# A nanobody against NAD(P)H-hydrate epimerase

On a helix of NAD(P)H-hydrate epimerase sits an aspartate with leucine and phenylalanine side chains for neighbours, a negative charge in oily company. The starting nanobody reaches it with CDR3, its third binding loop.

Target sequence: MAAIRHLTSKLAQQIDEELMSASGSQFSLDQLMELAGLACAQTLATVYKNDKYPRVLVCCGPGNQGGDGLVAARHLRMFGYSPSVYMPKPGSKDIYKRLQHQCTVNDIPILNVQPDPIATLKSALDNTDVVLDAIFGFSFQPPIRSPFDAVLRLIKQSKKPVMSVDIPSGWDVEGGNVHDDAESGSKVGLEPDVLISLTAPKEGVRLFQGRHFLGGRFVPGALAERYQLNLPPYPGFDQIVELPRGGKL

Starting binder: EVQLLESGGGEVQPGGSLRLSCAASGFTVSGYEVSWYRQAPGKQREWVSTIEFDGRTNYAESVKGRFTISRDNAKNTLYLQMSSLRAEDTAVYYCAKEVMTRSSSEDDTPGNYWGQGTLVTVKP

Predicted starting complex, target first:
């Protein structure tokens, strides 16, 4: 069997465009994000059982990656977890406002980050069993802007369990955790214990050593074949499947 | 090659109306999300309105009820009908083909294709 294809940034973007365009699969962003966030919530619930890890801190960036996090928070609440949302720079687009509202109506706190978002994060981490990293996705480009540079450092310093969505935040999409952080003397990116790749894994995670899942069970079979994705079968009705750990030659 | 050519800008009195046009080539406007943005002097470019391939429209709160986005698929052209114009609507208006992506790390969407812009001036 051919191995699962790992995507460049360009190829991941081409697949997204085909999923969403009128000449392609015609999925709306809302539809894809709902399935992605559900898959993220299922992955977290699979690895971090509610009786030991009920408090989930969902760290959201301002874009679609953060939107995936907001959807995941809502599903985690419905699964019986106690999520809180840390979103120091909320996105302004209508979809993000609707997702934020959906968290509020489901009794999910969106933490007040004023006047000091770093102090807010420190306090939130003390009350957290696991962090869901929904900050940066495959479109990320350095440099990391304030406050997210300090956010990543603080999450790493907390030593809390971390699950990352799609790409660990701060990683190069194709090269992995290769960007240096001059302030800390280590790498910029998070080192999660669990990763969920969405649609297909990206080249930068080829050697990821933690538990690795695939989600985004929305890829039409003809599209997957045309791009030679070699996606593994999903068990039954599951929205996720666990992938082999990286590092093999 | 994707090209977007805006026209229809000009001077107008408060309360007046203008219709902006954006002639597109290199793609079909009916197959993608296409948008209007604007940039006032000294400010960041801001989103105004989007029409999706299925015809759904969305508007920034500041322009709801005053602006209408539409398209003519036969002419491959996007329009913005602006009415009840105010001094704060003074800006260069840009047409954009949106990057259709599931992933973004910033609120604004880098990689959009942009036109050159057309100036709208609402006299005080």
């Amino acid at each position: 069997m051919a191995a699962i294809r790992h995507l460049t940034s360009k190829l991941a973007q081409q697949i997204d465009e085909e999923l969403m365009s009128a000449s392609g699969s015609q999925f709306s962003l809302d539809q894809l994000m709902e399935l992605a966030g559900l898959a993220c919530a299922q992955t977290l619930a699979t690895v971090y059982k509610n009786d030991k890890y009920p408090r989930v801190l969902v760290c959201c960036g301002p874009g679609n990656q953060g939107g995936d996090g907001l959807v995941a928070a809502r599903h985690l609440r419905m699964f019986g977890y106690s999520p809180s949302v840390y979103m120091p720079k909320p996105g302004s687009k209508d979809i993000y406002k609707r997702l934020q509202h959906q968290c509020t109506v489901n009794d999910i706190p969106i933490l007040n980050v004023q006047p000091d978002p770093i102090a807010t994060l420190k306090s939130a981490l003390d009350n957290t069993d696991v962090v869901l990293d929904a900050i940066f996705g495959f479109s990320f480009q350095p440099p990391i802007r304030s406050p997210f540079d300090a956010v990543l450092r603080l999450i790493k310093q907390s030593k809390k369990p971390v699950m990352s969505v799609d790409i660990p935040s701060g990683w190069d999409v194709e090269g992995g955790n290769v960007h240096d952080d001059a302030e800390s003397g280590s790498k910029v990116g998070l080192e999660p214990d669990v990763l969920i790749s969405l649609t297909a894994p990206k080249e930068g995670v080829r050697l990821f050593q933690g538990r690795h899942f695939l989600g985004g069970r929305f890829v039409p079979g003809a599209l997957a074949e045309r791009y030679q994705l070699n996606l593994p079968p999903y068990p039954g009705f599951d929205q996720i499947v666990e992938l082999p750990r990286g590092g093999k030659l | 090659e994707v090209q977007l050519l805006e026209s229809g800008g000009g001077e107008v009195q408060p309360g007046g109306s203008l219709r902006l046009s954006c002639a597109a080539s290199g793609f079909t406007v009916s197959g993608y999300e296409v948008s209007w943005y604007r940039q006032a002097p000294g400010k960041q470019r801001e989103w105004v309105s989007t029409i999706e391939f299925d015809g759904r429209t969305n508007y920034a709160e500041s322009v709801k009820g005053r602006f209408t986005i539409s398209r003519d698929n036969a002419k491959n052209t996007l329009y913005l009908q602006m009415s009840s114009l105010r001094a704060e609507d003074t800006a260069v208006y840009y047409c954009a083909k949106e990057v259709m992506t599931r992933s973004s790390s910033e609120d604004d969407t880098p990689g959009n294709y942009w036109g050159q812009g057309t100036l709208v001036t609402v006299k005080p």

All structures and binding outcomes here are computed predictions, not measurements. Numbering is sequential along each chain and follows no antibody scheme.

The aspartate is target Asp16, which initially forms a salt bridge with binder Arg102.

## Trial 1: p.Glu33Tyr/p.Met100Val/p.Pro110Gly

With p.Glu33Tyr/p.Met100Val/p.Pro110Gly in place, the binder is predicted to outbind the starting design. In CDR1, Tyr33 grazes target Met20, Ser28 and Leu29, where glutamate had no stable partner. In CDR3, Val100 keeps only the packing against target Met20, giving up methionine's contacts with Gln13, Glu17 and Ser21, while position 110 stays free. Binder Phe53 gains target Met20 and Ser21, and binder Arg56 pairs with target Asp30, so the benefit may be indirect. All three changes carry forward.

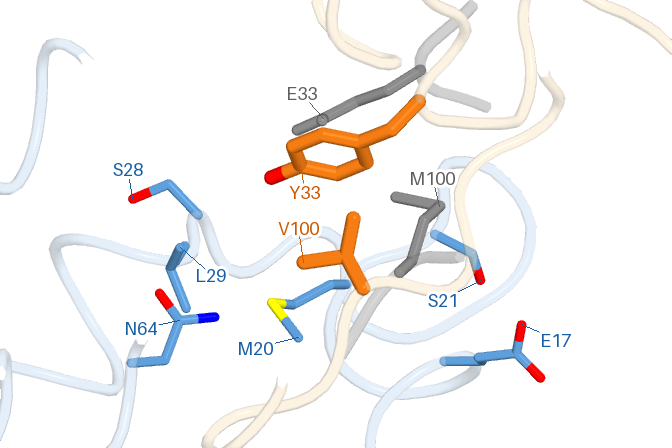
The p.Met100Val/p.Glu33Tyr changes, with old side chains gray, new ones orange, and target residues including Met20 and Leu29 blue. Throughout, dashed lines are the polar contacts of just the one model drawn; the description keeps to bonds found in a majority of the models.

## Trial 2: p.Tyr33His/p.Asn58Trp/p.Arg102Thr

In the model, p.Tyr33His/p.Asn58Trp/p.Arg102Thr appears detrimental to binding. Binder Thr102 still touches target Asp16 and Leu32, but lacks arginine's salt bridges to Asp16 and Asp68 and its reach to Leu198 and Phe218. Losing a long cation from this acidic pocket probably outweighs the new packing of binder Trp58 against target Asp94 and Arg98. Binder position 33 remains peripheral.

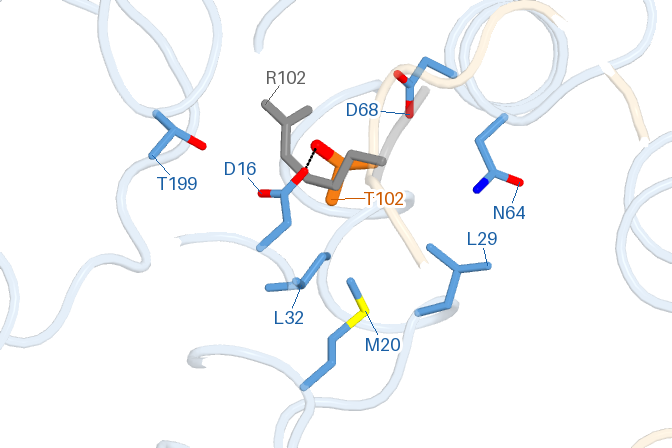
The p.Arg102Thr change with target Asp16, Leu32 and Asp68.

## Trial 3: p.Tyr33Phe/p.Phe53Tyr/p.Asp108Pro

A binder carrying p.Tyr33Phe/p.Phe53Tyr/p.Asp108Pro is expected to be on par with the best design so far. In CDR2, Tyr53 retains most of phenylalanine's packing and adds hydrogen bonds to the target backbone at Gln26 and Phe27, which may only repay the cost of removing water from its hydroxyl. Binder positions 33 and 108 had little contact to lose. The changes are not kept.

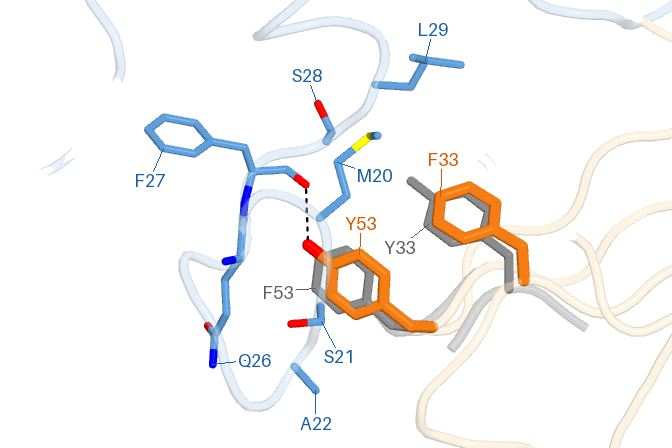
The p.Phe53Tyr/p.Tyr33Phe changes with target Met20, Gln26 and Phe27.

## Trial 4: p.Tyr33Phe/p.Asn58His/p.Ser104Gly/p.Asp108Glu

With p.Tyr33Phe/p.Asn58His/p.Ser104Gly/p.Asp108Glu, the binder is predicted to underperform the best design so far. Binder Gly104 trades serine's hydrogen bonds with target Asn64 for bonds to Gly137 and Ser139. Binder Glu108 takes over a bond to target Ser92 from binder Glu106. This rearrangement of CDR3 may cost more than binder His58 gains by bonding to target Asp94.

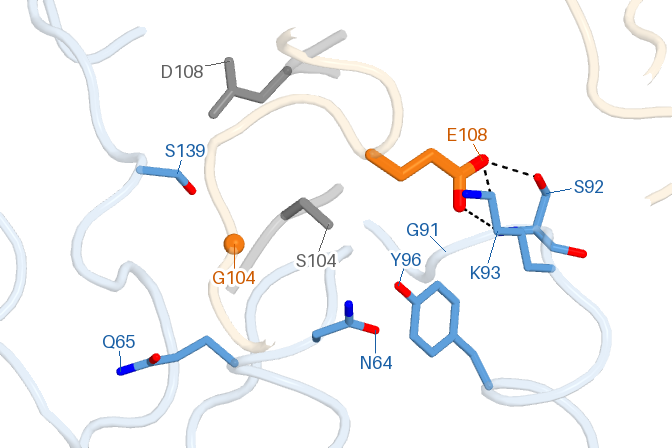
The p.Ser104Gly/p.Asp108Glu changes with target Asn64, Ser92 and Ser139.

## Trial 5: p.Arg56Thr/p.Asp108Ser

The pair p.Arg56Thr/p.Asp108Ser appears detrimental to computed binding. Short, neutral Thr56 in CDR2 cannot replace arginine's salt bridge to target Asp30. Binder position 108 only skims the target loop around Ser139 before and after, making the lost charge pair the likelier cause.

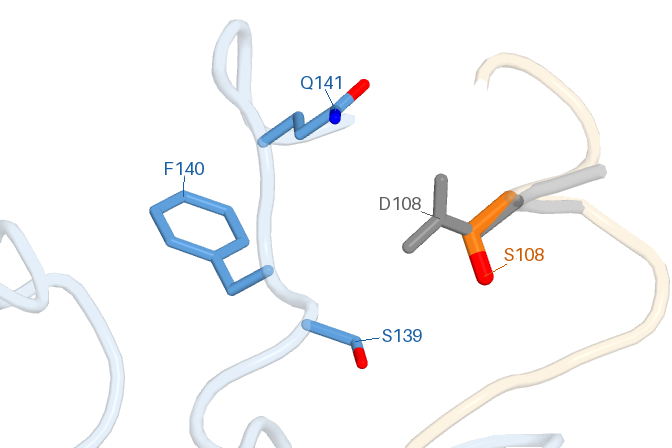
The p.Asp108Ser change with target Ser139, Phe140 and Gln141.

## Trial 6: p.Thr101Trp/p.Ser103Ile

Introducing p.Thr101Trp/p.Ser103Ile gives a binder modelled as level with the best design so far. Binder Trp101 leaves threonine's contacts with target Gln13, Asn64, Phe138 and Ser139 and enters the pocket of Leu32, Leu198 and Phe218, bonding to Asp68. The pose shifts, binder Arg102 loses contacts with target Asp16, and binder Ile103 forfeits serine's hydrogen bonds. Gains and losses seem to cancel, and neither change is kept.

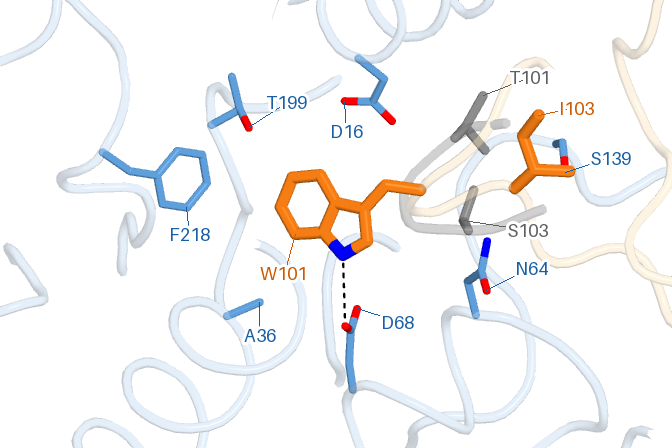
The p.Thr101Trp/p.Ser103Ile changes with target Asp16, Asp68 and Phe218.

## Trial 7: p.Gly31Asn/p.Asn58Tyr/p.Val100Lys/p.Glu106Tyr

With p.Gly31Asn/p.Asn58Tyr/p.Val100Lys/p.Glu106Tyr in place, predicted binding falls far below that of the best design so far. Binder Tyr106 abandons glutamate's hydrogen bonds to target Ser92 and Lys93 and settles against Pro62, Phe136 and Arg145. Binder Lys100 adds backbone bonds, while Asn31 and Tyr58 find no lasting partner. The nanobody shifts and loses its salt bridge to target Asp30, suggesting that the damage extends beyond the changed positions.

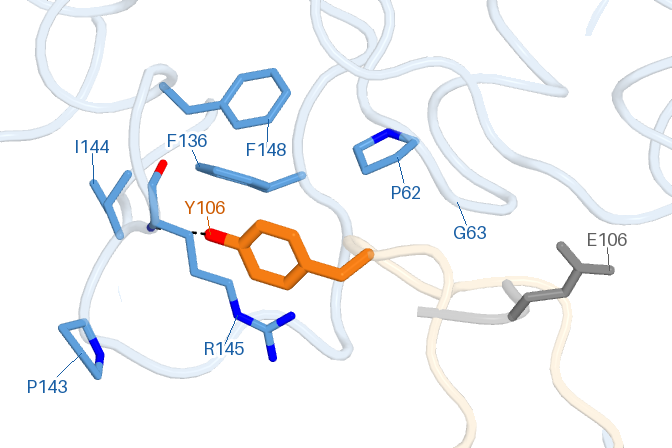
The p.Glu106Tyr change with target Pro62, Phe136 and Arg145, the old binder overlaid on the new pose.

## Trial 8: p.Tyr33His/p.Glu52Ala/p.Glu98Lys/p.Ser104Gln

The set p.Tyr33His/p.Glu52Ala/p.Glu98Lys/p.Ser104Gln is predicted to be severely detrimental to binding. Beforehand, binder Glu98 pairs with target Lys93 and binder Ser104 bonds to target Asn64, while the other two positions make little or no contact. The variant cannot be placed reliably, so contacts cannot explain the loss.

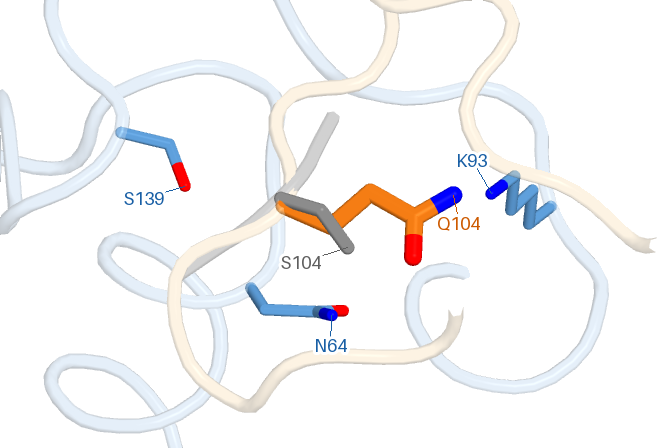
The p.Ser104Gln change with target Asn64, Lys93 and Ser139.

## Trial 9: p.Ser104Asn/p.Glu106Asp

A binder with p.Ser104Asn/p.Glu106Asp is expected to roughly match the best design so far. Binder Asn104 preserves the backbone bond to target Asn64. Binder Asp106 still holds target Ser92, though it touches Gly91 in place of Lys93. These conservative changes seem to leave the loop's grip intact, and are not carried forward.

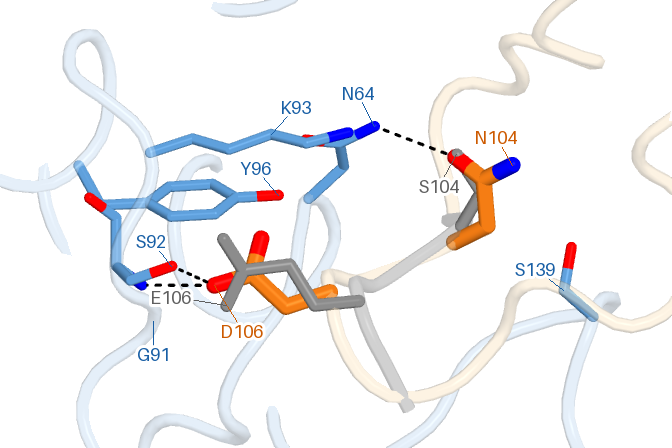
The p.Glu106Asp/p.Ser104Asn changes with target Asn64, Ser92 and Lys93.

## Trial 10: p.Arg56Pro/p.Asp107Thr

With p.Arg56Pro/p.Asp107Thr, the modelled binder underperforms the best design so far. Binder Pro56 loses the salt bridge to target Asp30, and binder Thr107 loses the one to target Lys89. Binder Arg102 also surrenders its bridge to target Asp16. As in trial 5, poorer charge pairing is a plausible cause.

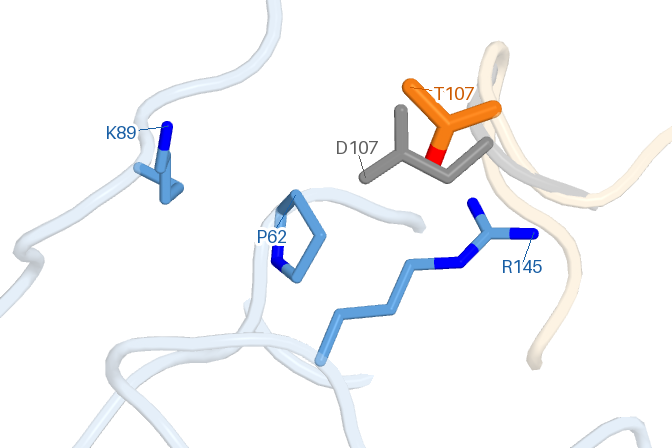
The p.Asp107Thr change with target Pro62, Lys89 and Arg145.

## Trial 11: p.Glu52Ala/p.Val100Glu

The pair p.Glu52Ala/p.Val100Glu appears highly detrimental to predicted binding. Binder Val100 rests against target Met20, near Asp16 and Glu17, which could repel a glutamate. No dependable structure is available to test this, and binder Ala52, also present in trial 8, may be responsible even though Glu52 has no stable target contact.

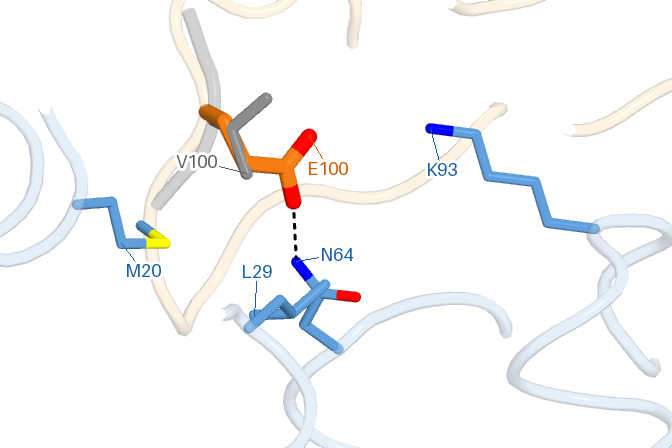
The p.Val100Glu change with target Met20, Leu29 and Asn64.

## Trial 12: p.Gly31Asp/p.Phe53Ser

Introducing p.Gly31Asp/p.Phe53Ser is expected to give a better binder than the best design so far. Where glycine only brushed the surface, Asp31 in CDR1 lies against target Ser21 and hydrogen-bonds to Ala22 and Ser23. A carboxylate suits such a loop, with its backbone amides and serine hydroxyl. Binder Ser53 exchanges broad aromatic packing for a bond to the backbone of target Met20. Both changes carry forward, their separate contributions unresolved.

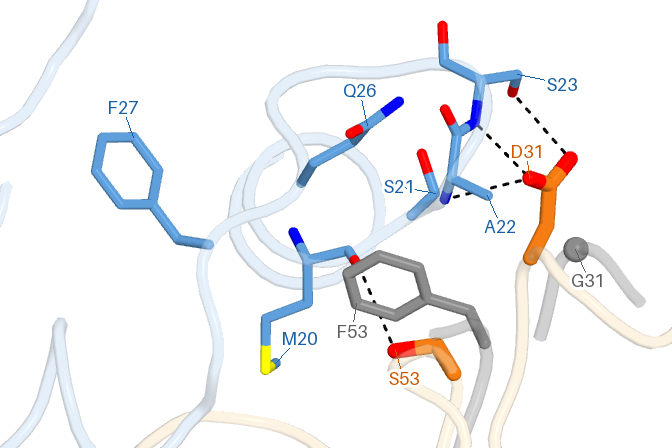
The p.Phe53Ser/p.Gly31Asp changes with target Met20, Ala22 and Ser23.

## Trial 13: p.Ser53Phe/p.Glu98Lys/p.Ser104Asn/p.Gly110Thr

With p.Ser53Phe/p.Glu98Lys/p.Ser104Asn/p.Gly110Thr in place, the binder is predicted to outbind the best design so far. Binder Phe53 again covers target Met20, Ser21, Ala22, Gln26 and Phe27. Binder Asn104 adds a backbone bond to target Asn64, while binder Lys98 and Thr110 make glancing contacts where there were none. Combining the ring's packing with the bonds of binder Asp31 may explain the gain, though no change is isolated. All four carry forward.

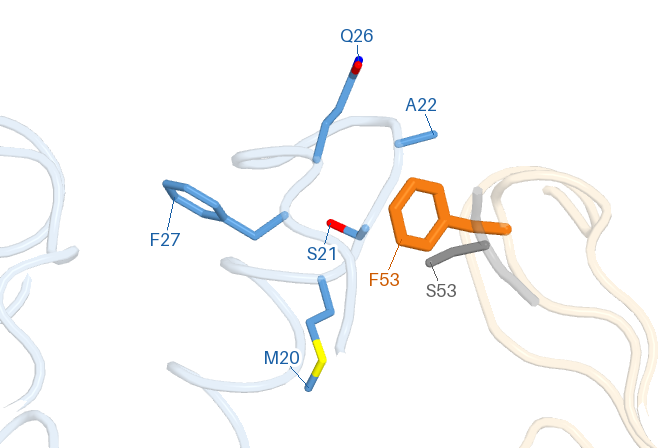
The p.Ser53Phe change with target Met20, Gln26 and Phe27.

## Trial 14: p.Val99Thr/p.Thr101Ile

In the model, p.Val99Thr/p.Thr101Ile appears strongly detrimental to binding. Binder Thr99 keeps target Gln13 but loses Glu17. Binder Ile101 loses the packing against target Asp16 and, having no hydroxyl, the bond to Ser139. Unlike tryptophan in trial 6, it finds no replacement contacts. Binder Ser103 also loses its bond to target Gln65, so these small changes may unseat more of CDR3.

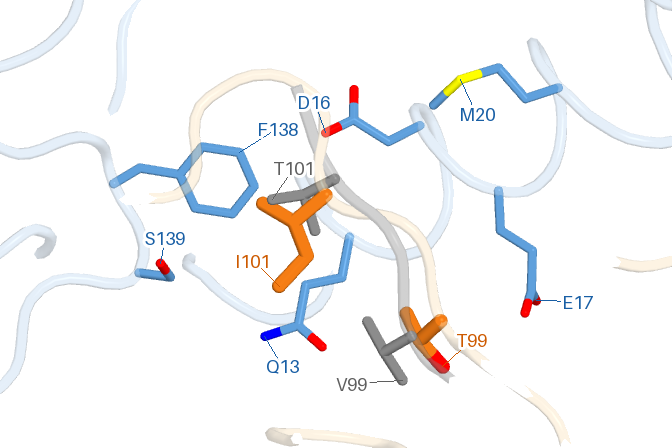
The p.Thr101Ile/p.Val99Thr changes with target Asp16, Glu17 and Ser139.

## Trial 15: p.Tyr33His/p.Phe53Tyr/p.Asn104Trp/p.Thr110Asp

A binder carrying p.Tyr33His/p.Phe53Tyr/p.Asn104Trp/p.Thr110Asp is expected to be far poorer than the best design so far. No trustworthy pose emerges, so the new contacts are unknown. Binder Tyr53 is tolerated in trial 3, and positions 33 and 110 touch only lightly. Tryptophan may crowd the place where binder Asn104 meets target Asn64, although His33 in the binder cannot be excluded as a cause.

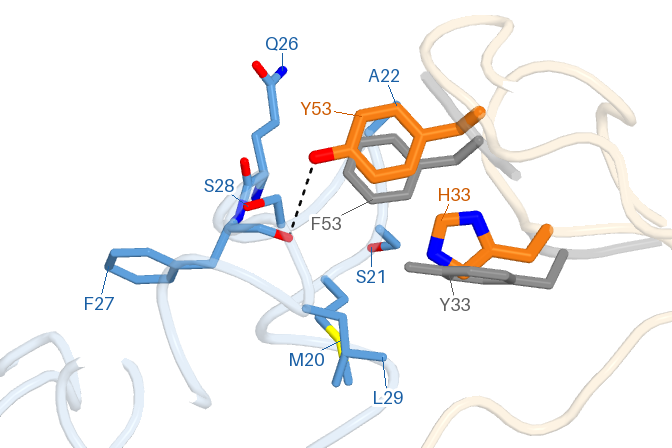
The p.Phe53Tyr/p.Tyr33His changes with target Met20, Phe27 and Leu29.

## Trial 16: p.Lys98Glu/p.Val100Met/p.Asn104Ser/p.Thr110Pro

With p.Lys98Glu/p.Val100Met/p.Asn104Ser/p.Thr110Pro restoring the original CDR3, the binder is predicted to underperform the best design so far. Binder Glu98 bridges to target Lys93, binder Met100 lies against target Glu17 and Met20, and binder Ser104 bonds to target Asn64 and Gln65. These contacts do not explain the decline, though the lost salt bridge between binder Glu61 and target Lys97 may contribute.

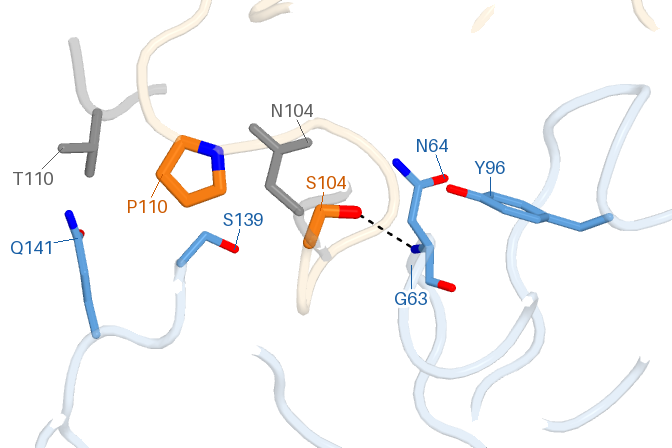
The p.Asn104Ser/p.Thr110Pro changes with target Asn64, Ser139 and Gln141.

## The resulting design

The best design overall comes from trial 13 and differs from the start by p.Gly31Asp/p.Glu33Tyr/p.Glu98Lys/p.Met100Val/p.Ser104Asn/p.Pro110Thr. It is predicted to bind far better than the start, with a confidently modelled interface.

Final binder: EVQLLESGGGEVQPGGSLRLSCAASGFTVSDYYVSWYRQAPGKQREWVSTIEFDGRTNYAESVKGRFTISRDNAKNTLYLQMSSLRAEDTAVYYCAKKVVTRSNSEDDTTGNYWGQGTLVTVKP

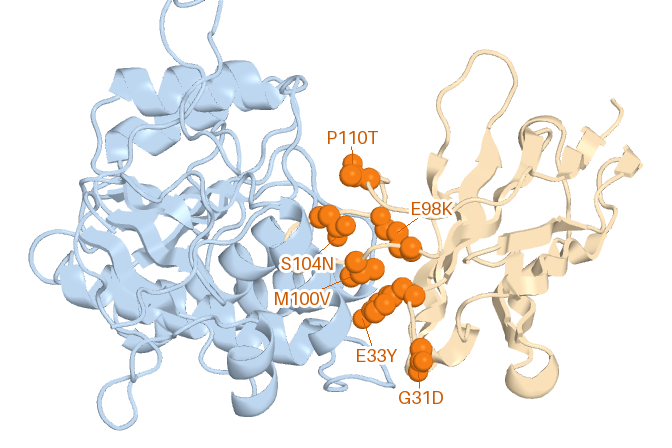
The final complex, with the target pale blue, the binder pale orange and side chains that differ from the start as orange spheres.

## What this target wants

The predictions favor a polar CDR3 built around a long cation, binder Arg102, which lies along target Asp16, Leu32, Leu198 and Phe218 and pairs with Asp68. Beside it, they favor small hydroxyl side chains at binder positions 101 and 103 for target Ser139, asparagine or serine at 104 for target Asn64, and an acid at 106 for target Ser92 or Lys93. Valine suits binder positions 99 and 100.

Outside CDR3, they favor aspartate at binder position 31 for target Ala22 and Ser23, an aromatic ring at 53 over target Met20 and Phe27, and arginine at 56 opposite target Asp30. Framework Glu61 and Lys64 add salt bridges to target Lys97 and Asp94.

Because every trial combines changes, the warnings are tentative. The predictions argue against removing binder Arg56 or Arg102, and against histidine at 33, alanine at 52, a charge at 100, threonine at 99 with isoleucine at 101, glycine or anything larger than asparagine at 104, and tyrosine at 106.